Biochemist: A phenylalanine sits in a loop near one of the strands of our target, a KaiB domain-containing protein from Hyphomicrobiales. A 92-residue minibinder lies against it.

The target sequence is MMALSNNAEERGCDRHILELYVAGDNLSSRRAIDNLDEIVSRLASRPDDVVVVDVRRDPKAAFSRQIFATPSLVSIRAGRRILIVGDLSDRDAVVERLSL

The binder starts as RKYRIIFFFEDFEGEPSRIVLDIDVNDETGQVTITIRTGKASNIAKALVARAAGELLVEAGLLSEEDYEVIMEIYEEILAEEIREIIRRRRQ

This is the structural model for those sequences.
């Protein structure tokens, strides 16, 4: 499991974490991962951490983030948490939403 | 389209709390974005809210039933463990 702790610097309100929750290795999971890679490349600021979490392998992590559908992207920045549901196919909209 | 769903509840200590979902739907693409703000909430309350929210989104055609069911199966196991622990503690 990719550990978020490898990102040791604390920047408080500037820290941006992206967590993509998927269920196994189905088509929608693969599309979400591919779309996330493109989305990250288009963000004005690089996220401090980008991880993919398999809910079947780590169900408590998904529960703690209140995931209720997969795939879902969690963006945590400045104490705000948003959940983007789906395979992230509307990449322009996702980039815009993550830039707010 | 933008929606807000607010779940109001009182926790086991009698303290009021809420979970707020801000839902933004892009009608052209079907993209759904949800912002979740959670006050103090037990794991049971969080699980019940997730179930209610997921069912509403499936009924509205904003979430596939398959995607919702995968998560709820997992959460049912976590919820059952929480209930068993509560019962065990009260019997001691």
């Amino acid at each position: 499991m990719m550990a978020l702790s490898n990102n040791a610097e604390e920047r408080g309100c500037d820290r941006h974490i992206l967590e993509l929750y998927v269920a196994g290795d189905n088509l929608s999971s693969r599309r979400a991962i591919d779309n996330l890679d493109e989305i990250v490349s288009r963000l004005a600021s690089r996220p401090d951490d980008v991880v993919v979490v398999d809910v079947r392998r780590d169900p408590k992590a998904a529960f703690s983030r209140q995931i209720f559908a997969t795939p879902s992207l969690v963006s945590i920045r400045a104490g705000r948490r948003i959940l983007i549901v789906g395979d992230l196919s509307d990449r322009d909209a996702v980039v815009e939403r993550l830039s707010l | 389209r933008k929606y807000r769903i607010i779940f109001f509840f009182e926790d086991f200590e009698g303290e009021p709390s809420r979970i707020v979902l801000d839902i933004d739907v892009n009608d052209e693409t079907g993209q759904v974005t949800i912002t979740i703000r959670t006050g103090k909430a037990s794991n049971i309350a969080k699980a019940l809210v997730a179930r209610a929210a997921g069912e509403l989104l499936v009924e509205a055609g904003l979430l596939s039933e398959e995607d919702y069911e995968v998560i709820m199966e997992i959460y049912e196991e976590i919820l059952a463990e929480e209930i068993r622990e509560i019962i065990r503690r009260r019997r001691q």

Structural biologist: That is the target's Phe68. None of these binders has been made or assayed, so every structure and outcome is computed.

Biochemist: Take isoleucine 34 to valine with glutamate 59 to arginine. Ile34, on the binder's third strand, touches target Phe68, Leu83 and Val85, while Glu59 has no steady partner. Stronger or weaker?

Structural biologist: Neither, predicted about on par with the start, which we retain. Val34 loses target Val85 but keeps Phe68 and its backbone hydrogen bond with Leu83. Arg59 finds no lasting contact.

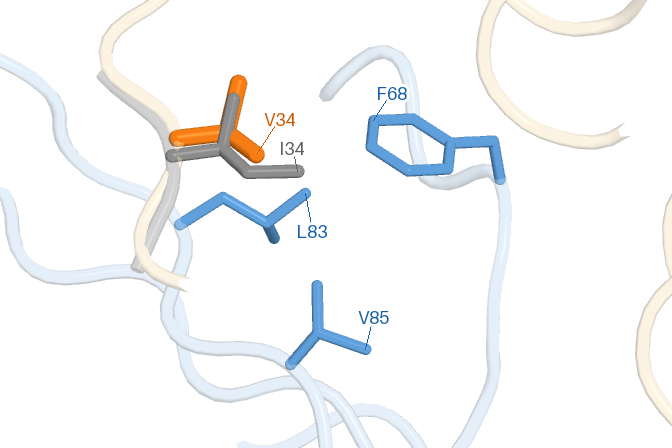
Isoleucine 34 to valine, old side chain gray and new orange, with target Phe68, Leu83 and Val85 in blue. Here and below, any dashes link polar atoms that lie close in one sampled model; only those that persist from model to model count as bonds in the text.

Biochemist: What does isoleucine 34 to valine do alone?

Structural biologist: Nothing notable; predicted binding holds steady, and Ile34 stays. Again only the contact with target Val85 goes. Valine is also branched and suits a strand, which probably explains the tolerance.

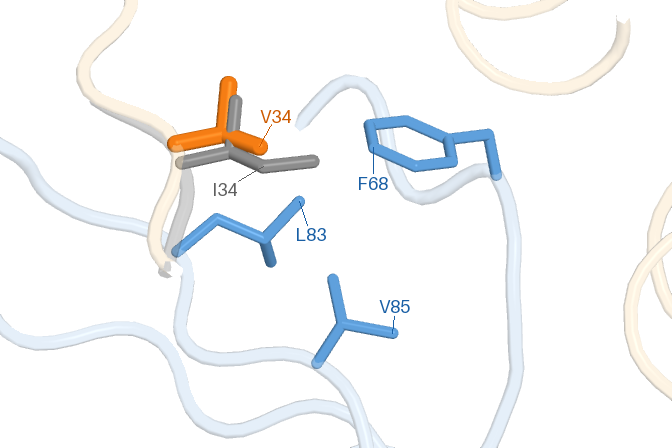
Isoleucine 34 to valine beside target Phe68, Leu83 and Val85.

Biochemist: Ile36, on that strand, meets target Gln66, and Ala50, in the binder's first helix, meets Phe68. Does isoleucine 36 to proline with alanine 50 to arginine help or hurt?

Structural biologist: It hurts predicted binding badly, and no reliable pose emerges. Proline could disrupt the strand, or arginine's charge could suit the aromatic ring poorly.

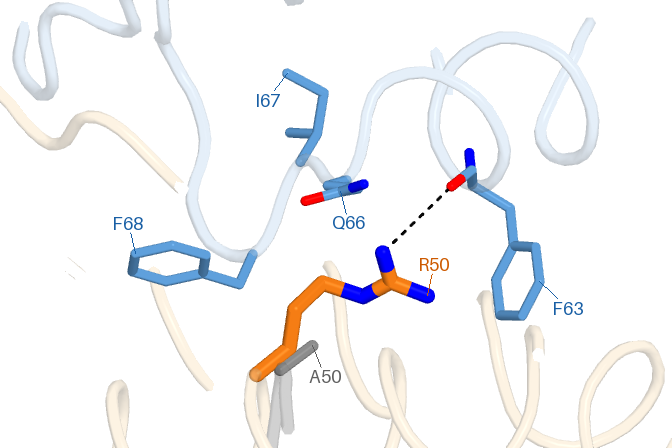
Alanine 50 to arginine near target Phe63, Gln66 and Phe68.

Biochemist: What would you expect from alanine 50 to phenylalanine, beside that same ring?

Structural biologist: Expect weaker binding. Phe50 touches target Gln66 as well as Phe68, but binder Thr38 loses its hydrogen bond to Gln66. That loss may contribute, though the contacts don't settle it.

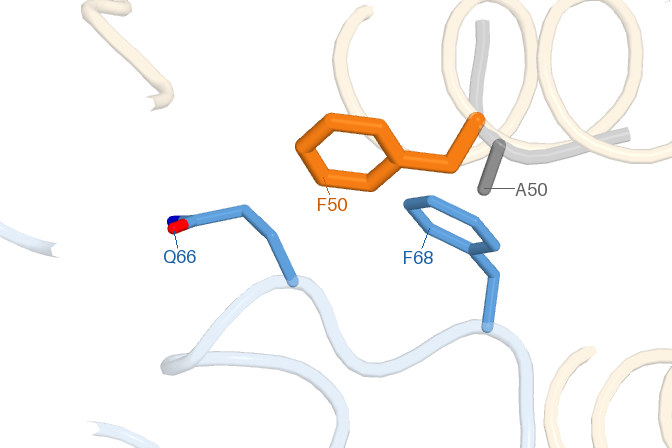
Alanine 50 to phenylalanine with target Gln66 and Phe68.

Biochemist: Consider isoleucine 34 to phenylalanine, amid target Phe68, Leu83 and Val85. Does it raise, lower or preserve binding?

Structural biologist: It lowers predicted binding, leaving the binder's placement uncertain. Since valine is tolerated, I infer that the space suits a compact side chain better than a ring.

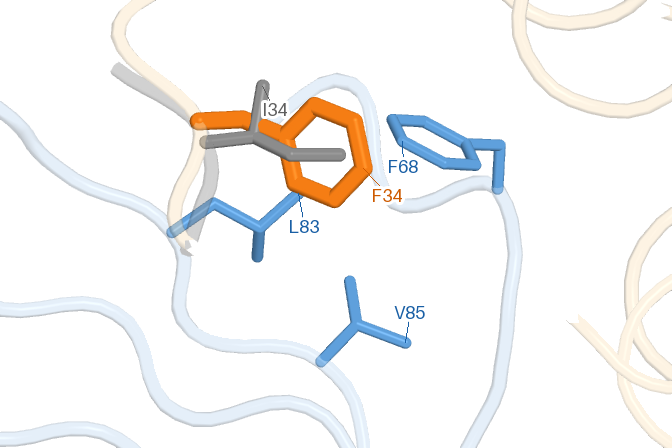
Isoleucine 34 to phenylalanine among target Phe68, Leu83 and Val85.

Biochemist: Ala53 and Leu57, in the binder's first helix, both touch target Phe68. Is alanine 53 to tyrosine with leucine 57 to glutamate stronger or weaker?

Structural biologist: Far weaker in the prediction, with no dependable arrangement. Crowding at 53 or charge in a greasy patch at 57 could each be responsible.

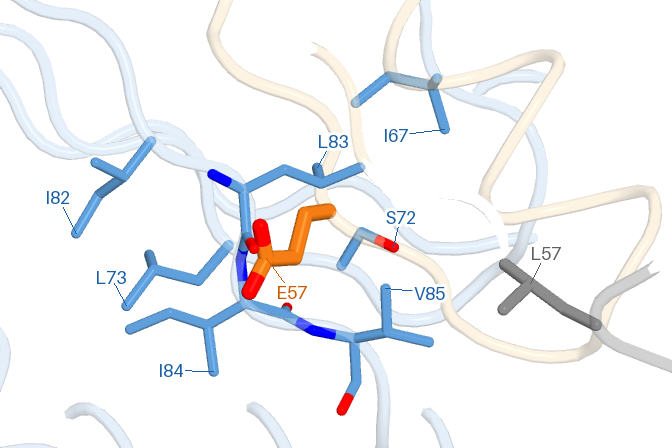
Leucine 57 to glutamate, laid onto the earlier pose, near target Ile67, Leu83 and Val85.

Biochemist: Ile34 pairs its backbone with target Leu83, and Thr38 hydrogen-bonds to target Gln66. What does isoleucine 34 to proline with threonine 38 to leucine do?

Structural biologist: It weakens predicted binding greatly, and the pose becomes doubtful. Proline lacks the amide hydrogen used in strand pairing, and leucine lacks threonine's hydroxyl, so both are suspects.

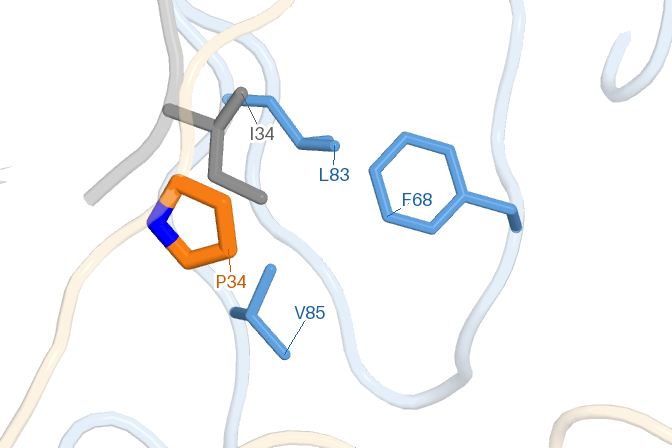
Isoleucine 34 to proline, overlaid on the earlier pose, with target Phe68, Leu83 and Val85.

Biochemist: Gln31, also on the third strand, rests on target Ile84 and hydrogen-bonds to the Val85 backbone. Does glutamine 31 to leucine help or hurt?

Structural biologist: It helps, by prediction, and this mutant becomes the best design so far. Leu31 keeps target Ile84 and reaches Ala93, as binder Thr29 now does. Covering that nonpolar surface apparently outweighs the losses, which include hydrogen bonds from Gln31 and from Thr29 to target Asp90.

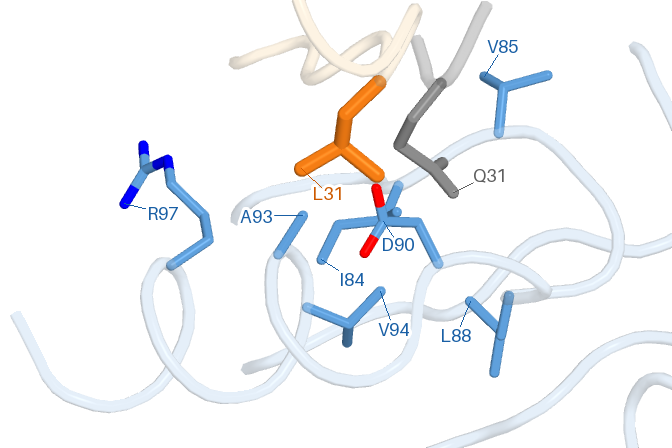
Glutamine 31 to leucine near target Ile84, Val85, Ala93 and Arg97.

Biochemist: In the binder's second helix, Ile74 touches target Val55, Arg56 and Pro59. Tyr75 lies against target Ala62, Phe63 and Ile67, hydrogen-bonding to their backbone. What would you expect from isoleucine 74 to tryptophan with tyrosine 75 to valine?

Structural biologist: Expect much weaker binding. Trp74 retains only target Pro59, and Val75 has no steady partner. Losing tyrosine's ring and hydroxyl is a plausible cause, but tryptophan may share the blame.

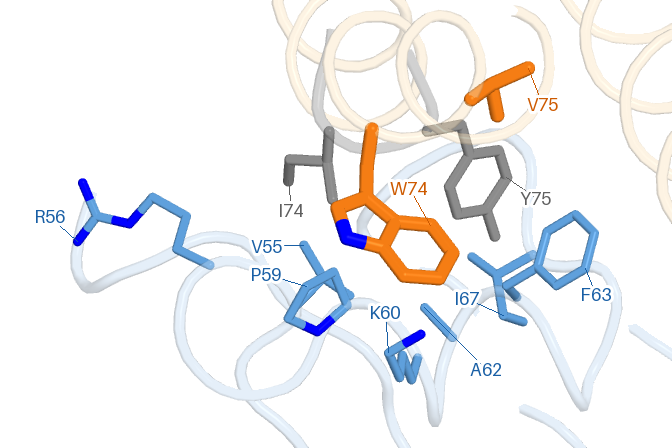
Isoleucine 74 to tryptophan and tyrosine 75 to valine, with target Val55, Pro59, Phe63 and Ile67.

Biochemist: Consider threonine 29 to tyrosine with alanine 47 to isoleucine. Thr29, in a loop, touches target Asp90 and Ala93; Ala47, in the first helix, touches Phe63. Is binding raised, lowered or preserved?

Structural biologist: Preserved, in the model, so neither is adopted. Both keep their partners, while binder Leu31 loses target Ile84 and Thr33 gains Arg97. The bulk seems to fit without net benefit.

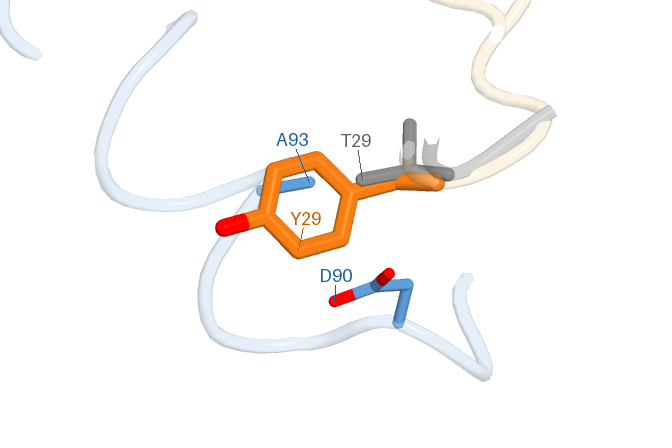
Threonine 29 to tyrosine beside target Asp90 and Ala93.

Biochemist: Thr33, on the third strand, contacts target Ile82. Is threonine 33 to phenylalanine stronger or weaker than the best design so far?

Structural biologist: Predicted weaker. The ring meets target Ile84 and Arg97 instead, while binder Val32 stops packing against Val85 and Asp67 leaves Thr70. It may disturb how the paired strands sit.

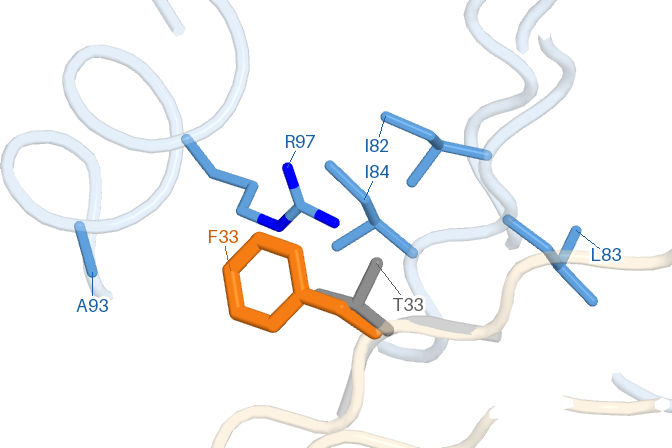
Threonine 33 to phenylalanine near target Ile82, Ile84 and Arg97.

Biochemist: Leu63, in the loop between the binder's helices, touches target Ala69; Glu82, in the second helix, has no steady contact. What does leucine 63 to tyrosine with glutamate 82 to threonine do?

Structural biologist: It strengthens predicted binding, and both mutations join Leu31 in the best design so far. Tyr63 keeps target Ala69, reaches Val85 and hydrogen-bonds to the Thr70 backbone, while binder Lys46 gains Gln66. Thr82 stays out of contact, so tyrosine is the likelier contributor, though no mutant isolates it.

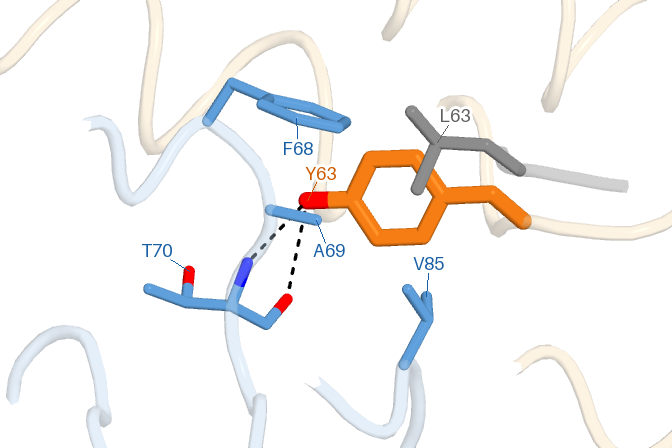
Leucine 63 to tyrosine with target Ala69, Thr70 and Val85.

Biochemist: Ile71, in the second helix, sits against target Phe68, Ala69 and Thr70. Does isoleucine 71 to phenylalanine help or hurt?

Structural biologist: It hurts in the prediction. Phe71 trades target Ala69 for Ile67, and binder Tyr75 loses its hydrogen bonds to the backbone of target Phe63 and Ile67. The ring probably nudges its neighbour out of position.

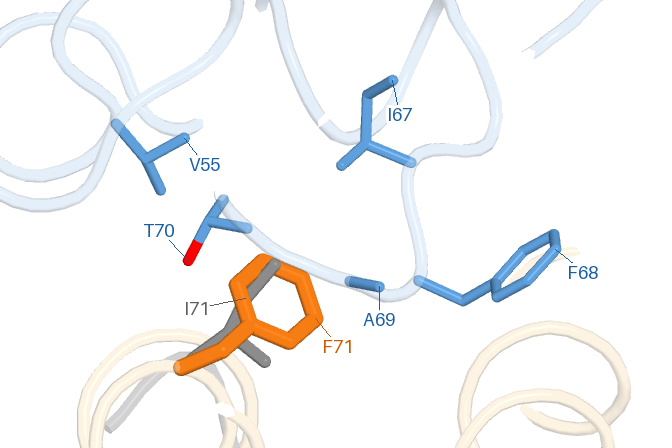
Isoleucine 71 to phenylalanine beside target Ile67, Phe68, Ala69 and Thr70.

Biochemist: Leu57 now only grazes target Phe68 and Val85. What would you expect from leucine 57 to glutamine?

Structural biologist: Expect far weaker binding, without a trustworthy pose. Such light contacts hardly explain that. Together with the glutamate mutant, it suggests this position needs to be nonpolar, perhaps partly for the binder's own fold.

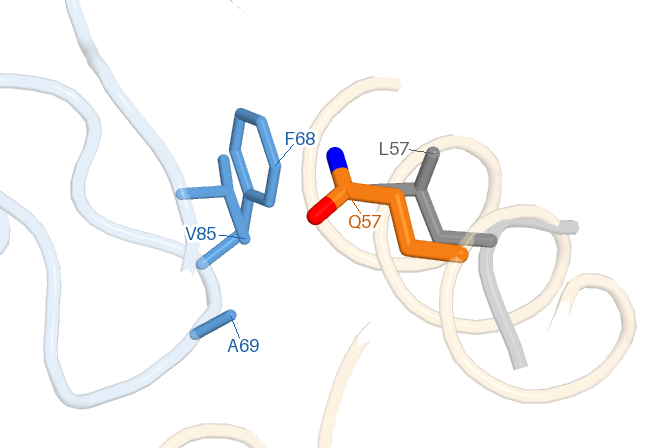
Leucine 57 to glutamine near target Phe68, Ala69 and Val85.

Biochemist: Consider lysine 46 to arginine with aspartate 67 to glycine. Lys46, in the first helix, touches target Phe63 and Gln66; Asp67, in the second, hydrogen-bonds to target Ser28. Raised, lowered or preserved?

Structural biologist: Predicted binding is sharply lowered. Arg46 keeps both partners, but Gly67 loses hold of the target, and binder Tyr75 loses its bond to the Phe63 backbone. Glycine may loosen the helix, although arginine isn't cleared.

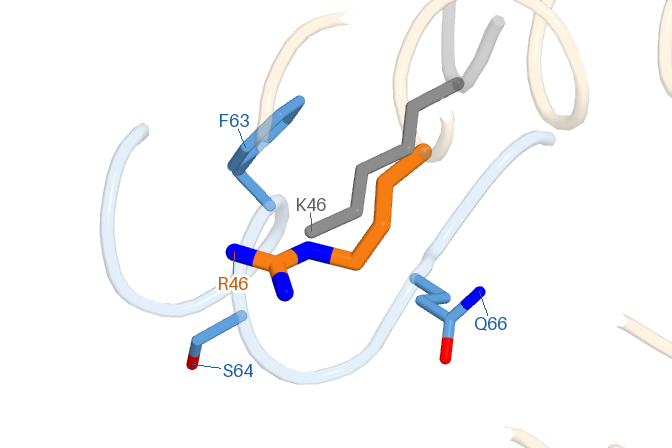
Lysine 46 to arginine with target Phe63, Ser64 and Gln66.

Biochemist: Ala53 touches target Phe68, and Ile78, in the second helix, covers target Pro59, Lys60 and Phe63. Is alanine 53 to histidine with isoleucine 78 to proline stronger or weaker?

Structural biologist: Much weaker as modelled, with no settled placement. Proline tends to break helices, and histidine may crowd target Phe68; their effects can't be separated.

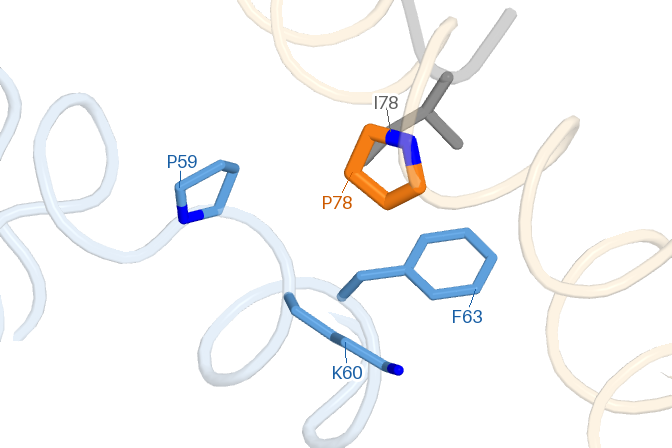
Isoleucine 78 to proline near target Pro59, Lys60 and Phe63.

Biochemist: Thr35, on the third strand, brushes target Arg81 and Ile82. What does threonine 35 to tyrosine do alongside aspartate 67 to alanine, at the contact with target Ser28?

Structural biologist: It weakens predicted binding. Tyr35 lies against target Arg80 and Arg81, while Ala67 only skims Thr70. Both mutants lacking Asp67 fare worse, hinting that its hydrogen bond matters, but each carries another mutation.

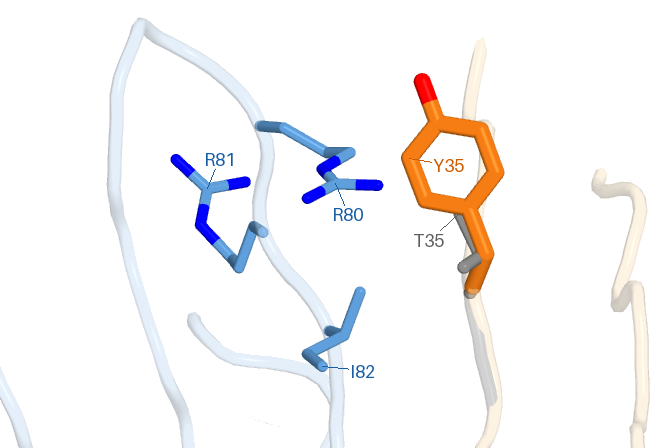
Threonine 35 to tyrosine beside target Arg80, Arg81 and Ile82.

Biochemist: Ala50 lightly touches target Phe68, and Leu57 grazes Phe68 and Val85. Does alanine 50 to tryptophan with leucine 57 to methionine help or hurt?

Structural biologist: Neither; predicted binding is about level, so they aren't kept. Trp50 reaches target Phe63, Gln66 and Phe68, and the nonpolar Met57 settles against Phe68 and Val85. Binder Thr38 and Lys46 lose Gln66, perhaps cancelling those gains. Size alone evidently doesn't explain the earlier Phe50 result.

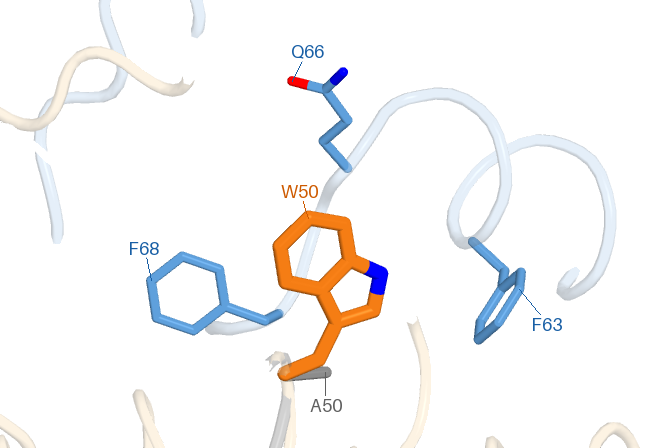
Alanine 50 to tryptophan with target Phe63, Gln66 and Phe68.

Biochemist: Which design comes out best overall?

Structural biologist: The one combining glutamine 31 to leucine, leucine 63 to tyrosine and glutamate 82 to threonine. It is predicted to bind far better than the start, with a confidently modelled interface.

Its sequence is RKYRIIFFFEDFEGEPSRIVLDIDVNDETGLVTITIRTGKASNIAKALVARAAGELLVEAGLYSEEDYEVIMEIYEEILAETIREIIRRRRQ

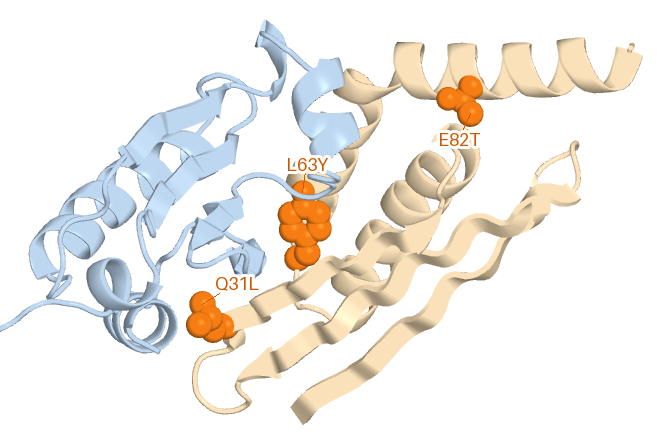
The final complex, target pale blue and binder pale orange, with side chains that differ from the start as orange spheres.

Biochemist: So what does this target want from a binder?

Structural biologist: The predictions favor a strand whose residues 32 and 34 pair with the backbone of target Val85 and Leu83, with leucine at 31 covering target Ile84 and Ala93. Around target Phe68 they favor isoleucine or valine at 34, isoleucine at 71, a nonpolar residue at 57 and probably a small one at 53.

They also favor binder Tyr63 and Tyr75, which combine packing with hydrogen bonds to the target's backbone, and Ile74 and Ile78 against the target helix spanning Val55 to Phe63. Binder Asp67, bonded to target Ser28, looks worth keeping.

They disfavor phenylalanine at 33, 34, 50 or 71, a polar residue at 57 and, on evidence from paired mutations only, proline or glycine within the contacting strand and helix. Extra bulk that gains contacts while disturbing existing ones brings no predicted benefit here.